# Design review: a nanobody against a PTS EIIB domain

The target was a PTS EIIB type-1 domain-containing protein from Bacillota. EIIB domains pass a phosphoryl group to incoming sugars in the bacterial phosphotransferase system.

Target sequence: MAYKELARKIVENVGGKENVRSVVHCITRLRFKLKDEGKANTEVLKNMDGVVTVMKSGGQYQVVIGNHVPDVFEAVVKEGGFETSTSQSPEDDSNDSDQSLLSRAIDTI

Starting nanobody: QLQLVESGGGLVQAGGSMRLSCAASRNVRDYIMGWHRQAPGKQRELVAKIFEGFTNYADSVKGRFTISRDNTKNTVYLQMNSLKVEDTAVYYCAASWGIGGGTYWGQGTQVTVSS

This is the structural model for those sequences.
Amino acid sequence: MAYKELARKIVENVGGKENVRSVVHCITRLRFKLKDEGKANTEVLKNMDGVVTVMKSGGQYQVVIGNHVPDVFEAVVKEGGFETSTSQSPEDDSNDSDQSLLSRAIDTI
Amino acid sequence: QLQLVESGGGLVQAGGSMRLSCAASRNVRDYIMGWHRQAPGKQRELVAKIFEGFTNYADSVKGRFTISRDNTKNTVYLQMNSLKVEDTAVYYCAASWGIGGGTYWGQGTQVTVSS
Repeated sequence: MAYKELARKIVENVGGKENVRSVVHCITRLRFKLKDEGKANTEVLKNMDGVVTVMKSGGQYQVVIGNHVPDVFEAVVKEGGFETSTSQSPEDDSNDSDQSLLSRAIDTI
Repeated sequence: QLQLVESGGGLVQAGGSMRLSCAASRNVRDYIMGWHRQAPGKQRELVAKIFEGFTNYADSVKGRFTISRDNTKNTVYLQMNSLKVEDTAVYYCAASWGIGGGTYWGQGTQVTVSS
């Protein structure tokens, strides 16, 4: 229940589903590539319960969630109707802390 | 069950510095920890929050205040520099487990900045 409402507000405040090129996650963060970052309501996101902060780094609009990020990500994907593409997820964040290796560990076997 | 106790408030001259402490009754490593404040006649507002190495500051305090935590002491700090009369408020420590977990609040500590 709570994750659906958080996810709806996140999608709305990143500029709506039409503004999202892609979304992935790591252990603590949602990482959006947005079409126009100017459409995002950064101060609204920063003040939301369940959001620690927002960061812009490496061409990504990053929403820091903390421990619940996998559940929030699943809800965000459902709310926005985003494809969980398996054809290409090449950009490993090897230089970032808190790799999303756990979310990718099951793809071979 | 989680109790938060603030300390370190008091009277300080404008331009001065003060450090607030928030002692938690148990391990708060996995909580989003924060400071809020409420000035007379105003709504309570976020001042700063921290989770691991990620921080968030209200624009009105950015560059002047620093939130930090010491997990070995279960304590969160707010270092306040270059204090202004507008910073006068009751400061509350907060611990949030996330959505659905609720927020624990301390009793608050008064900070008064005189000109």

The site centred on the target's strand residues Val52, Thr53, Met55, Val64 and Arg29. Beside them lay a helix end at Lys46 and Asn47, a loop from Met48 to Val51, another from Ile65 to His68, and the N-terminal segment. Numbering is sequential along each chain and follows no antibody scheme.

Every structure and binding effect described here was computed, and none was measured. At each step, a script made one replacement in the best design so far.

## The CDRs across the target's strands and loops

Step 1 made the replacement F54L in CDR2, where the binder's Phe54 rested against the target's Arg29, Met55 and Val64. For the binder carrying F54L, predicted association was disfavored relative to the starting design, which was retained. The variant could not be placed reliably on the target. Leucine is hydrophobic too, but it probably could not cover this patch as a broad, flat ring did.

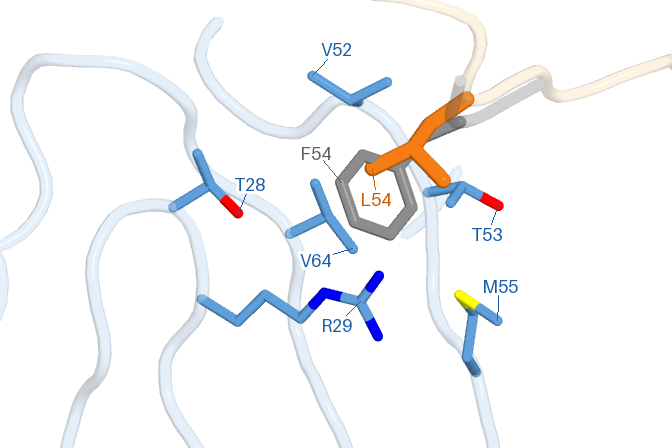
F54L is shown with the old side chain in gray, the new one in orange and target residues, including Arg29, Met55 and Val64, in blue. Throughout, dashed lines are the polar contacts of just the one model drawn; some don't hold up in repeat predictions, and the text doesn't count them.

Step 2 tried G98Q in CDR3, where the binder's Gly98 only grazed the target's His68. Compared with the starting design, G98Q was predicted to preserve affinity, and it was not carried forward. The glutamine lay against His68, and the binder's Ile99 gained contact with the target's Tyr3. The added contact may have been offset by the cost of ordering a flexible, polar side chain.

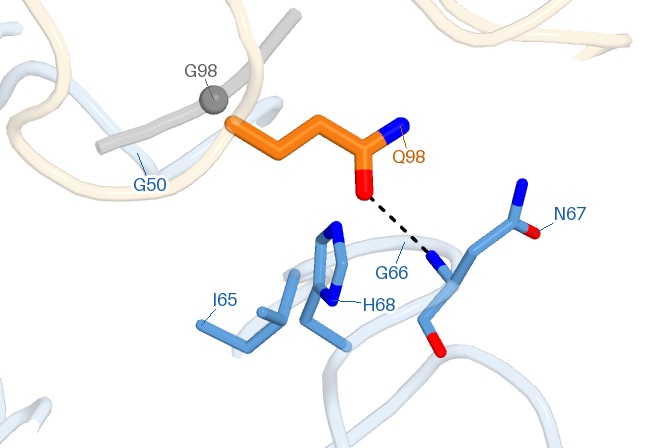
G98Q is shown with the target's Gly50 and Ile65 to His68.

Step 3 introduced I32Q in CDR1, where the binder's Ile32 sat against the target's Val52. The predicted direction for binding was downward, so isoleucine stayed. No dependable bound arrangement emerged. A polar amide was probably a poor partner for valine, whose side chain offers no hydrogen bond to repay the loss of water.

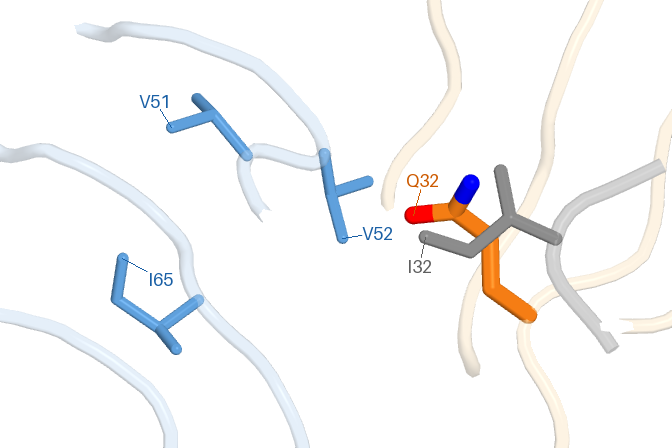
I32Q is shown with the target's Val51, Val52 and Ile65.

## CDR2 and the target's backbone

Step 4 made K49I. The binder's Lys49 formed hydrogen bonds to the backbone of the target's Lys46 and Val51 and leaned on Val52. When K49I was introduced, the modelled complex was weaker, and the replacement was dropped. The variant's position on the target was uncertain. Lysine can donate hydrogen bonds to the free carbonyls at a helix end, and isoleucine's inability to do so was a likely cause.

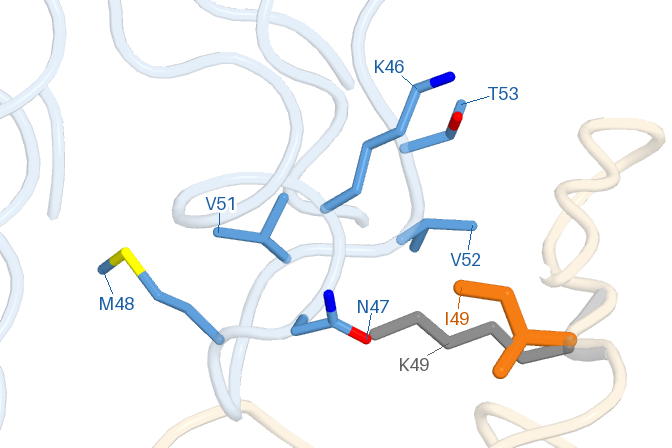
K49I is laid onto the earlier design's pose, beside the target's Lys46, Met48, Val51 and Val52.

Step 5 tried N56P. The binder's Asn56 was hydrogen-bonded to the backbone of the target's Lys46 and Val52 and touched Thr53. Due to P at this position, the predicted interaction was undermined, and asparagine was kept. No trustworthy pose was found. Proline has no hydrogen-bond donor and restricts its own backbone, and either property could have disturbed the pairing.

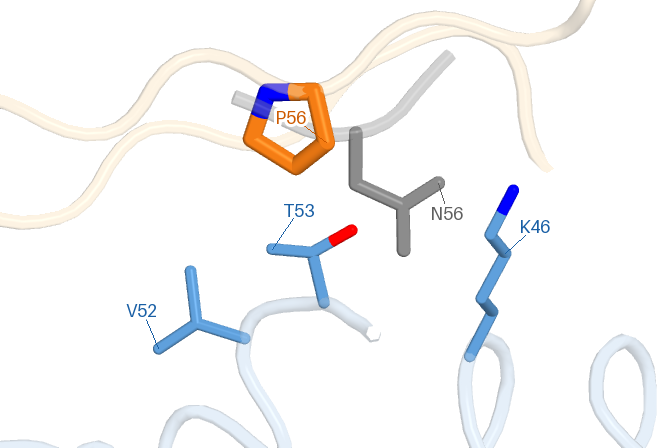
N56P is shown with the target's Lys46, Val52 and Thr53.

Step 6 applied K49V to the lysine that reached the backbone of the target's Lys46 and Val51. For the binder carrying K49V, computed association was less favorable than for the starting design, which remained in place. The bound geometry was unresolved. Like isoleucine, valine is branched and nonpolar, which suggested that hydrophobic contact with the target's Val52 could not substitute for lysine's reach and charged tip.

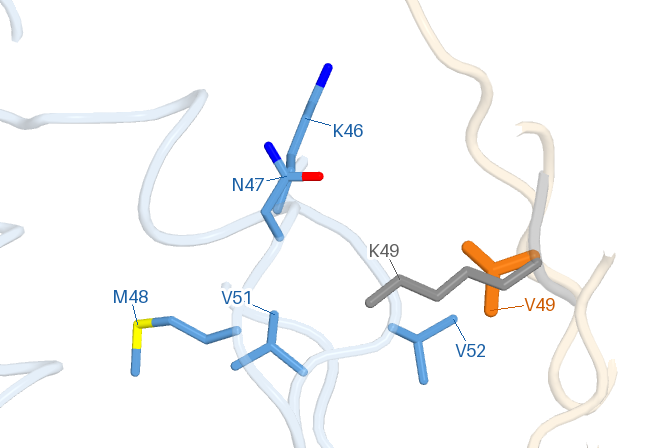
K49V is laid onto the earlier design's pose, beside the target's Lys46, Val51 and Val52.

Step 7 made N56Q, lengthening the side chain that bonded to the backbone of the target's Lys46 and Val52. Compared with the best design so far, N56Q was predicted to reduce affinity and was set aside. Its contacts could not be assigned with confidence. Glutamine keeps the amide but adds a methylene, so the placement of that amide appeared to matter.

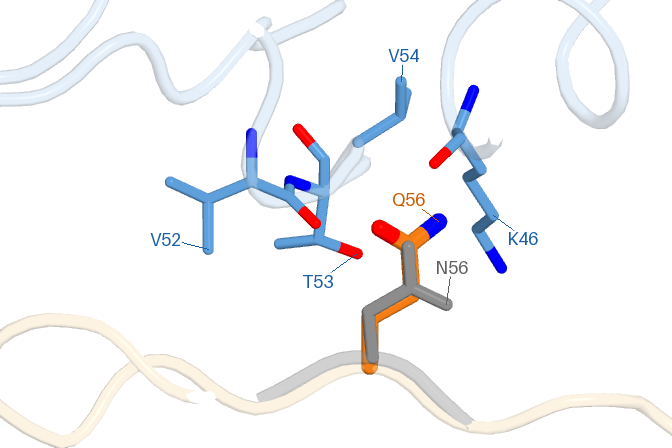
N56Q is laid onto the earlier design's pose, beside the target's Lys46, Val52, Thr53 and Val54.

Step 8 introduced G53Q at the binder's Gly53, which had no consistent contact with the target. Predicted binding moved upward, and the G53Q variant became the best design so far. The glutamine found no lasting partner either, while the binder's Ile99 lost its contact with the target's Gly50. The contacts did not explain the gain, although replacing glycine may have steadied CDR2.

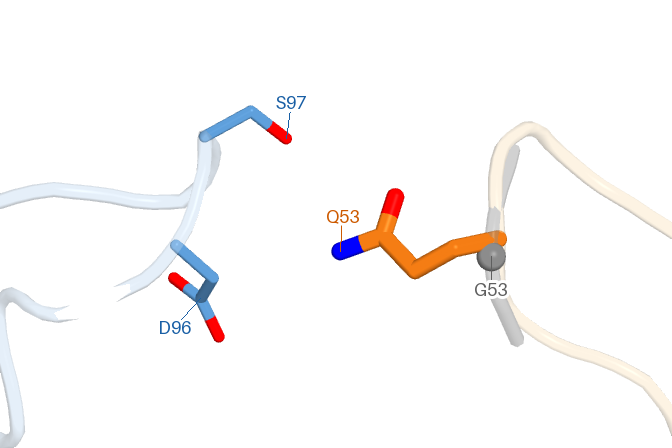
G53Q is shown with the target's Asp96 and Ser97.

Step 9 tried K49Y in the G53Q design, where the binder's Lys49 bonded to the backbone of the target's Lys46, Met48 and Val51 and lay against Val52. With K49Y introduced, the modelled complex was far weaker, and lysine stayed. The variant had no well-defined placement. Tyrosine can donate a hydrogen bond, but its rigid, neutral side chain probably could not engage clustered carbonyls as an ammonium group does.

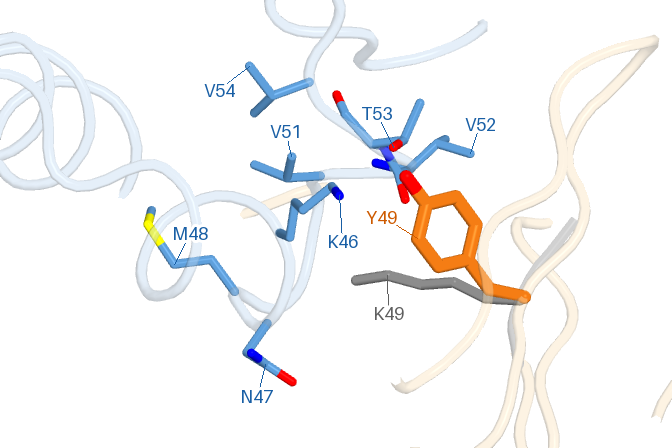
K49Y is laid onto the earlier design's pose, beside the target's Lys46, Met48, Val51 and Val52.

Step 10 made N56S, shortening the binder residue that met the target's Thr53 and the backbone of Lys46 and Val52. The replacement undermined the computed interaction and was discarded. No reliable pose was available to inspect. Serine's hydroxyl probably could not span the same backbone groups, which, together with the proline and glutamine results, pointed to a need for asparagine's particular geometry.

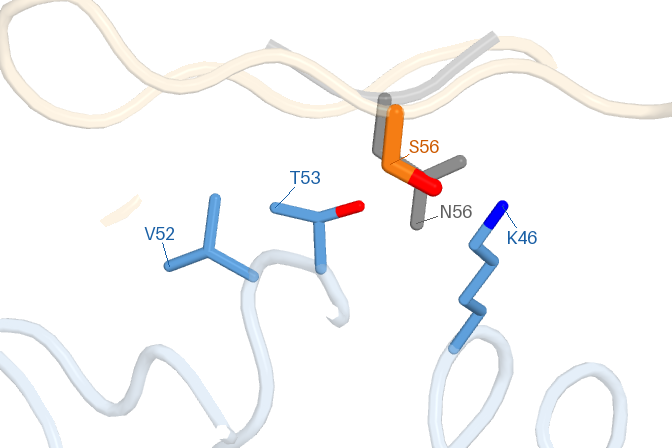
N56S is shown with the target's Lys46, Val52 and Thr53.

## The target's strand face and His68

Step 11 introduced F54E, exchanging the ring that covered the target's Arg29, Met55 and Val64 for an acid. For the binder carrying F54E, predicted association was strongly disfavored, and the G53Q design stood. The complex could not be modelled with confidence. Glutamate might in principle pair with Arg29, but losing the ring and bringing a charge near methionine and valine probably cost much more.

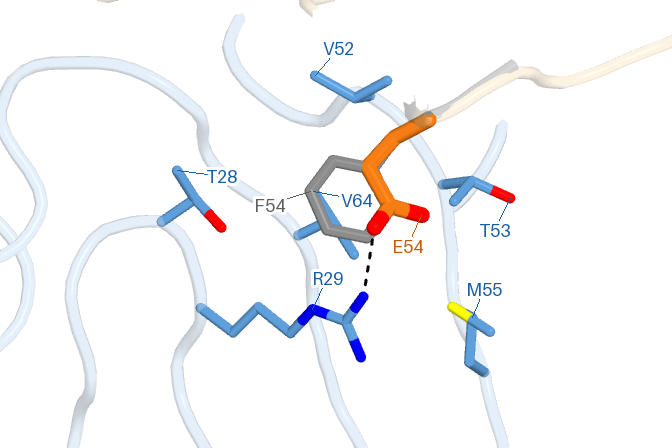
F54E is shown with the target's Thr28, Arg29, Met55 and Val64.

Step 12 made W97H in CDR3. The binder's Trp97 lay against the target's His68 and was hydrogen-bonded to it through both backbone and side chain. Compared with the best design so far, W97H was predicted to enhance affinity greatly, and G53Q+W97H was carried forward. The histidine only brushed His68, and the binder's Asp30 no longer pressed on the target's Asn67. These losses did not account for the result. Possibly the smaller ring let CDR3 settle with less strain.

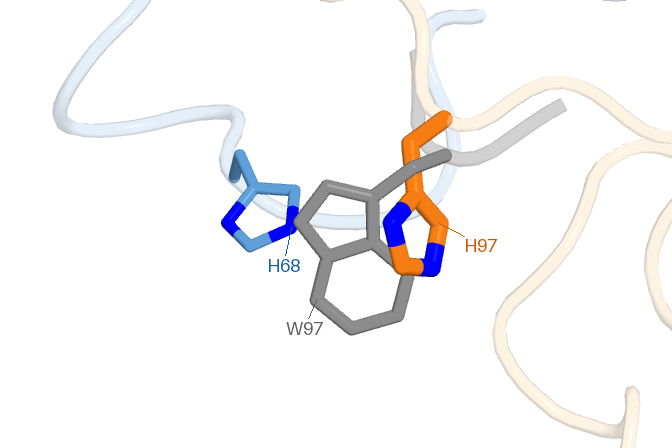
W97H is shown with the target's His68.

Step 13 tried F54I, with the binder's Phe54 now touching the target's Thr28 as well as Arg29, Met55 and Val64. The direction of predicted binding was downward, so phenylalanine remained. Isoleucine contacted the target's Val52 and Val64 but no longer reached Thr28, Arg29 or Met55. As with leucine and glutamate, the likely deficit was the breadth of the aromatic ring.

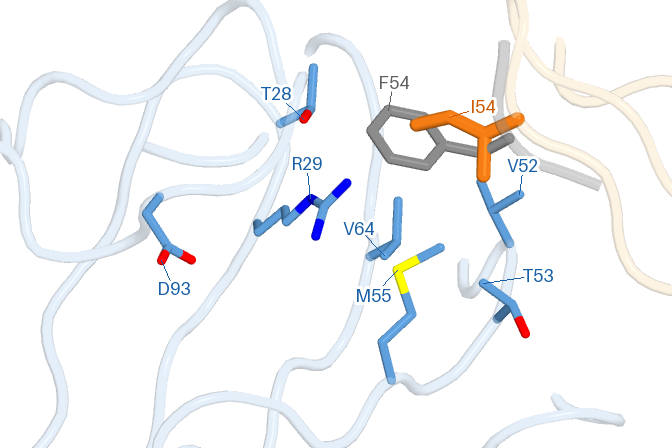
F54I is shown with the target's Thr28, Arg29, Val52, Met55 and Val64.

Step 14 repeated N56Q in the G53Q+W97H design, where the binder's Asn56 still bonded to the backbone of the target's Lys46 and Val52 and touched Thr53. When N56Q was introduced here, the modelled complex was much weaker, and it was again left out. Glutamine lay against Lys46 and hydrogen-bonded to Thr53, but the original backbone bonds were gone. The binder's Lys62 also no longer sat near the like-charged Lys46 of the target. Any relief of repulsion was apparently too small to compensate for a misplaced amide.

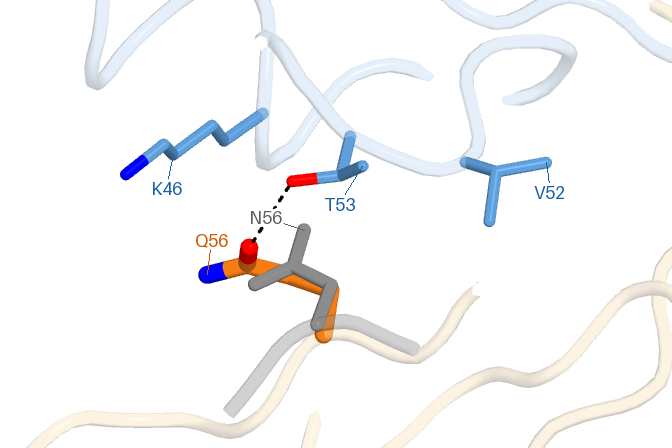
N56Q is shown with the target's Lys46, Val52 and Thr53.

## CDR3, the target's N-terminus and its Asp49 loop

Step 15 made G100P at the binder's Gly100, which had no persistent contact with the target. Due to G100P, the predicted interaction was greatly reinforced, and G53Q+W97H+G100P became the best design so far. Proline itself only skimmed the target's Ala2. Elsewhere, the binder's Ile32 met the target's Val51, its framework Leu46 met the target's Asn47, and its Ser96 formed a hydrogen bond to the target's Asp49. Proline probably stiffened CDR3 in a shape that seated the wider interface better.

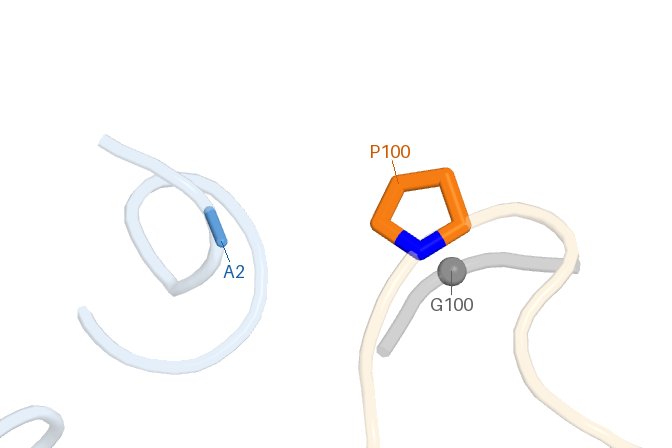
G100P is shown with the target's Ala2.

Step 16 introduced G98F. In this design the binder's Gly98 lightly touched the target's Tyr3, Leu6, Asp49 and Gly50. For the binder carrying G98F, computed association was disfavored, and glycine was kept. The ring settled against the target's Gly66, Asn67 and His68, and the binder's Phe54 regained the target's Thr28. However, the contacts that the binder's Ile32, Leu46 and Ser96 had just acquired disappeared. The bulky ring probably shifted the binder. The more flexible glutamine had been tolerated here, though in a design with a different CDR3.

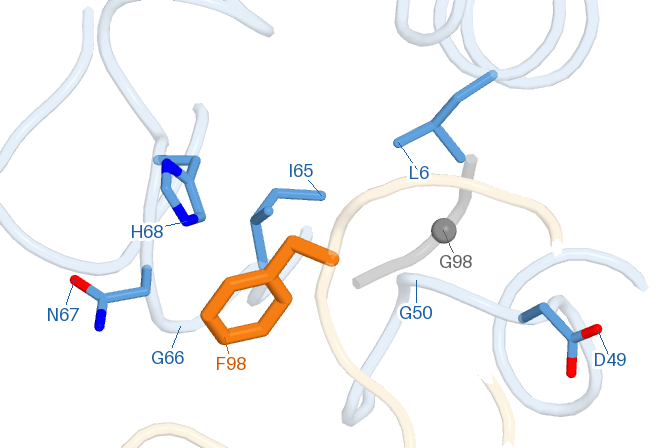
G98F is shown with the target's Leu6, Asp49, Gly50 and Ile65 to His68.

Step 17 tried T103I, where the binder's Thr103 was hydrogen-bonded to the target's Asp49. Compared with the best design so far, T103I was predicted to leave affinity about the same, and it was not adopted. Isoleucine rested against Asp49 without the hydrogen bond. That bond may have been worth little in competition with water, or the new packing may have made up for it.

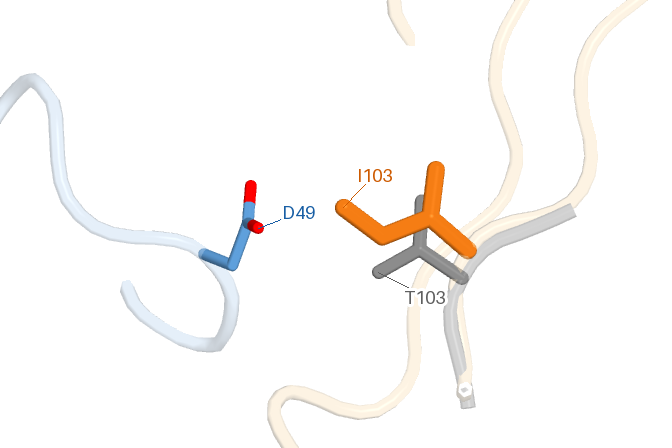
T103I is shown with the target's Asp49.

## The interface as a whole

The best design overall was G53Q+W97H+G100P. It was predicted to bind far better than the starting nanobody, and its interface was modelled with confidence.

Final nanobody: QLQLVESGGGLVQAGGSMRLSCAASRNVRDYIMGWHRQAPGKQRELVAKIFEQFTNYADSVKGRFTISRDNTKNTVYLQMNSLKVEDTAVYYCAASHGIPGGTYWGQGTQVTVSS

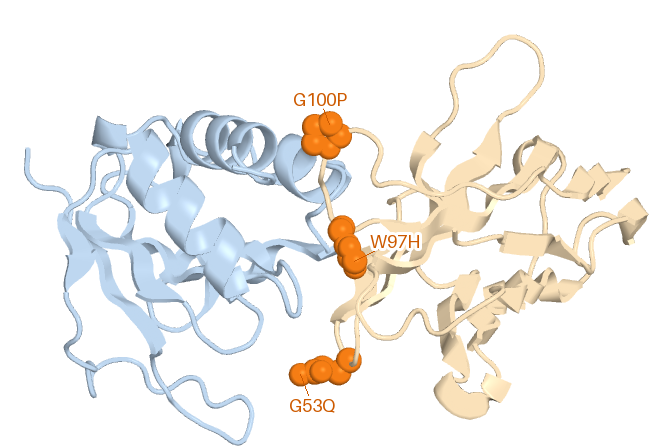
The whole final complex is shown with the target in pale blue, the binder in pale orange and the side chains of G53Q+W97H+G100P as orange spheres.

The predictions favored a binder anchored through CDR2, with lysine at position 49, phenylalanine at 54 and asparagine at 56. Lys49 offered a long, charged donor to the backbone of the target's Lys46, Met48 and Val51. Phe54 spread a flat ring over the target's Arg29, Met55 and Val64. Asn56 placed a short amide against the backbone of the target's Lys46 and Val52. Every replacement tried at these positions lowered predicted binding, including the conservative ones. In CDR1, nonpolar Ile32 was preferred to glutamine beside the target's Val52.

Other contacts were never tested by replacement. In the final model, the binder's Phe51 lay on the target's Val52, Gly66 and Asn67, and its Ile99 on the target's Ala2 and Tyr3. Its Asp30 and Ser96 bonded to the target's Asn67 and Asp49, respectively. Like charges also remained close, with the binder's Asp59 near the target's Glu43 and its Lys62 near the target's Lys46.

Around the anchors, the predictions favored glutamine at binder position 53, histidine at 97 beside the target's His68, and proline at 100, probably more for loop shape than for direct contact. Position 103 accepted either threonine or isoleucine. The predictions argued against a bulky ring at 98, against polar side chains on the hydrophobic patch, and against giving up CDR2's hydrogen bonds to the target's backbone.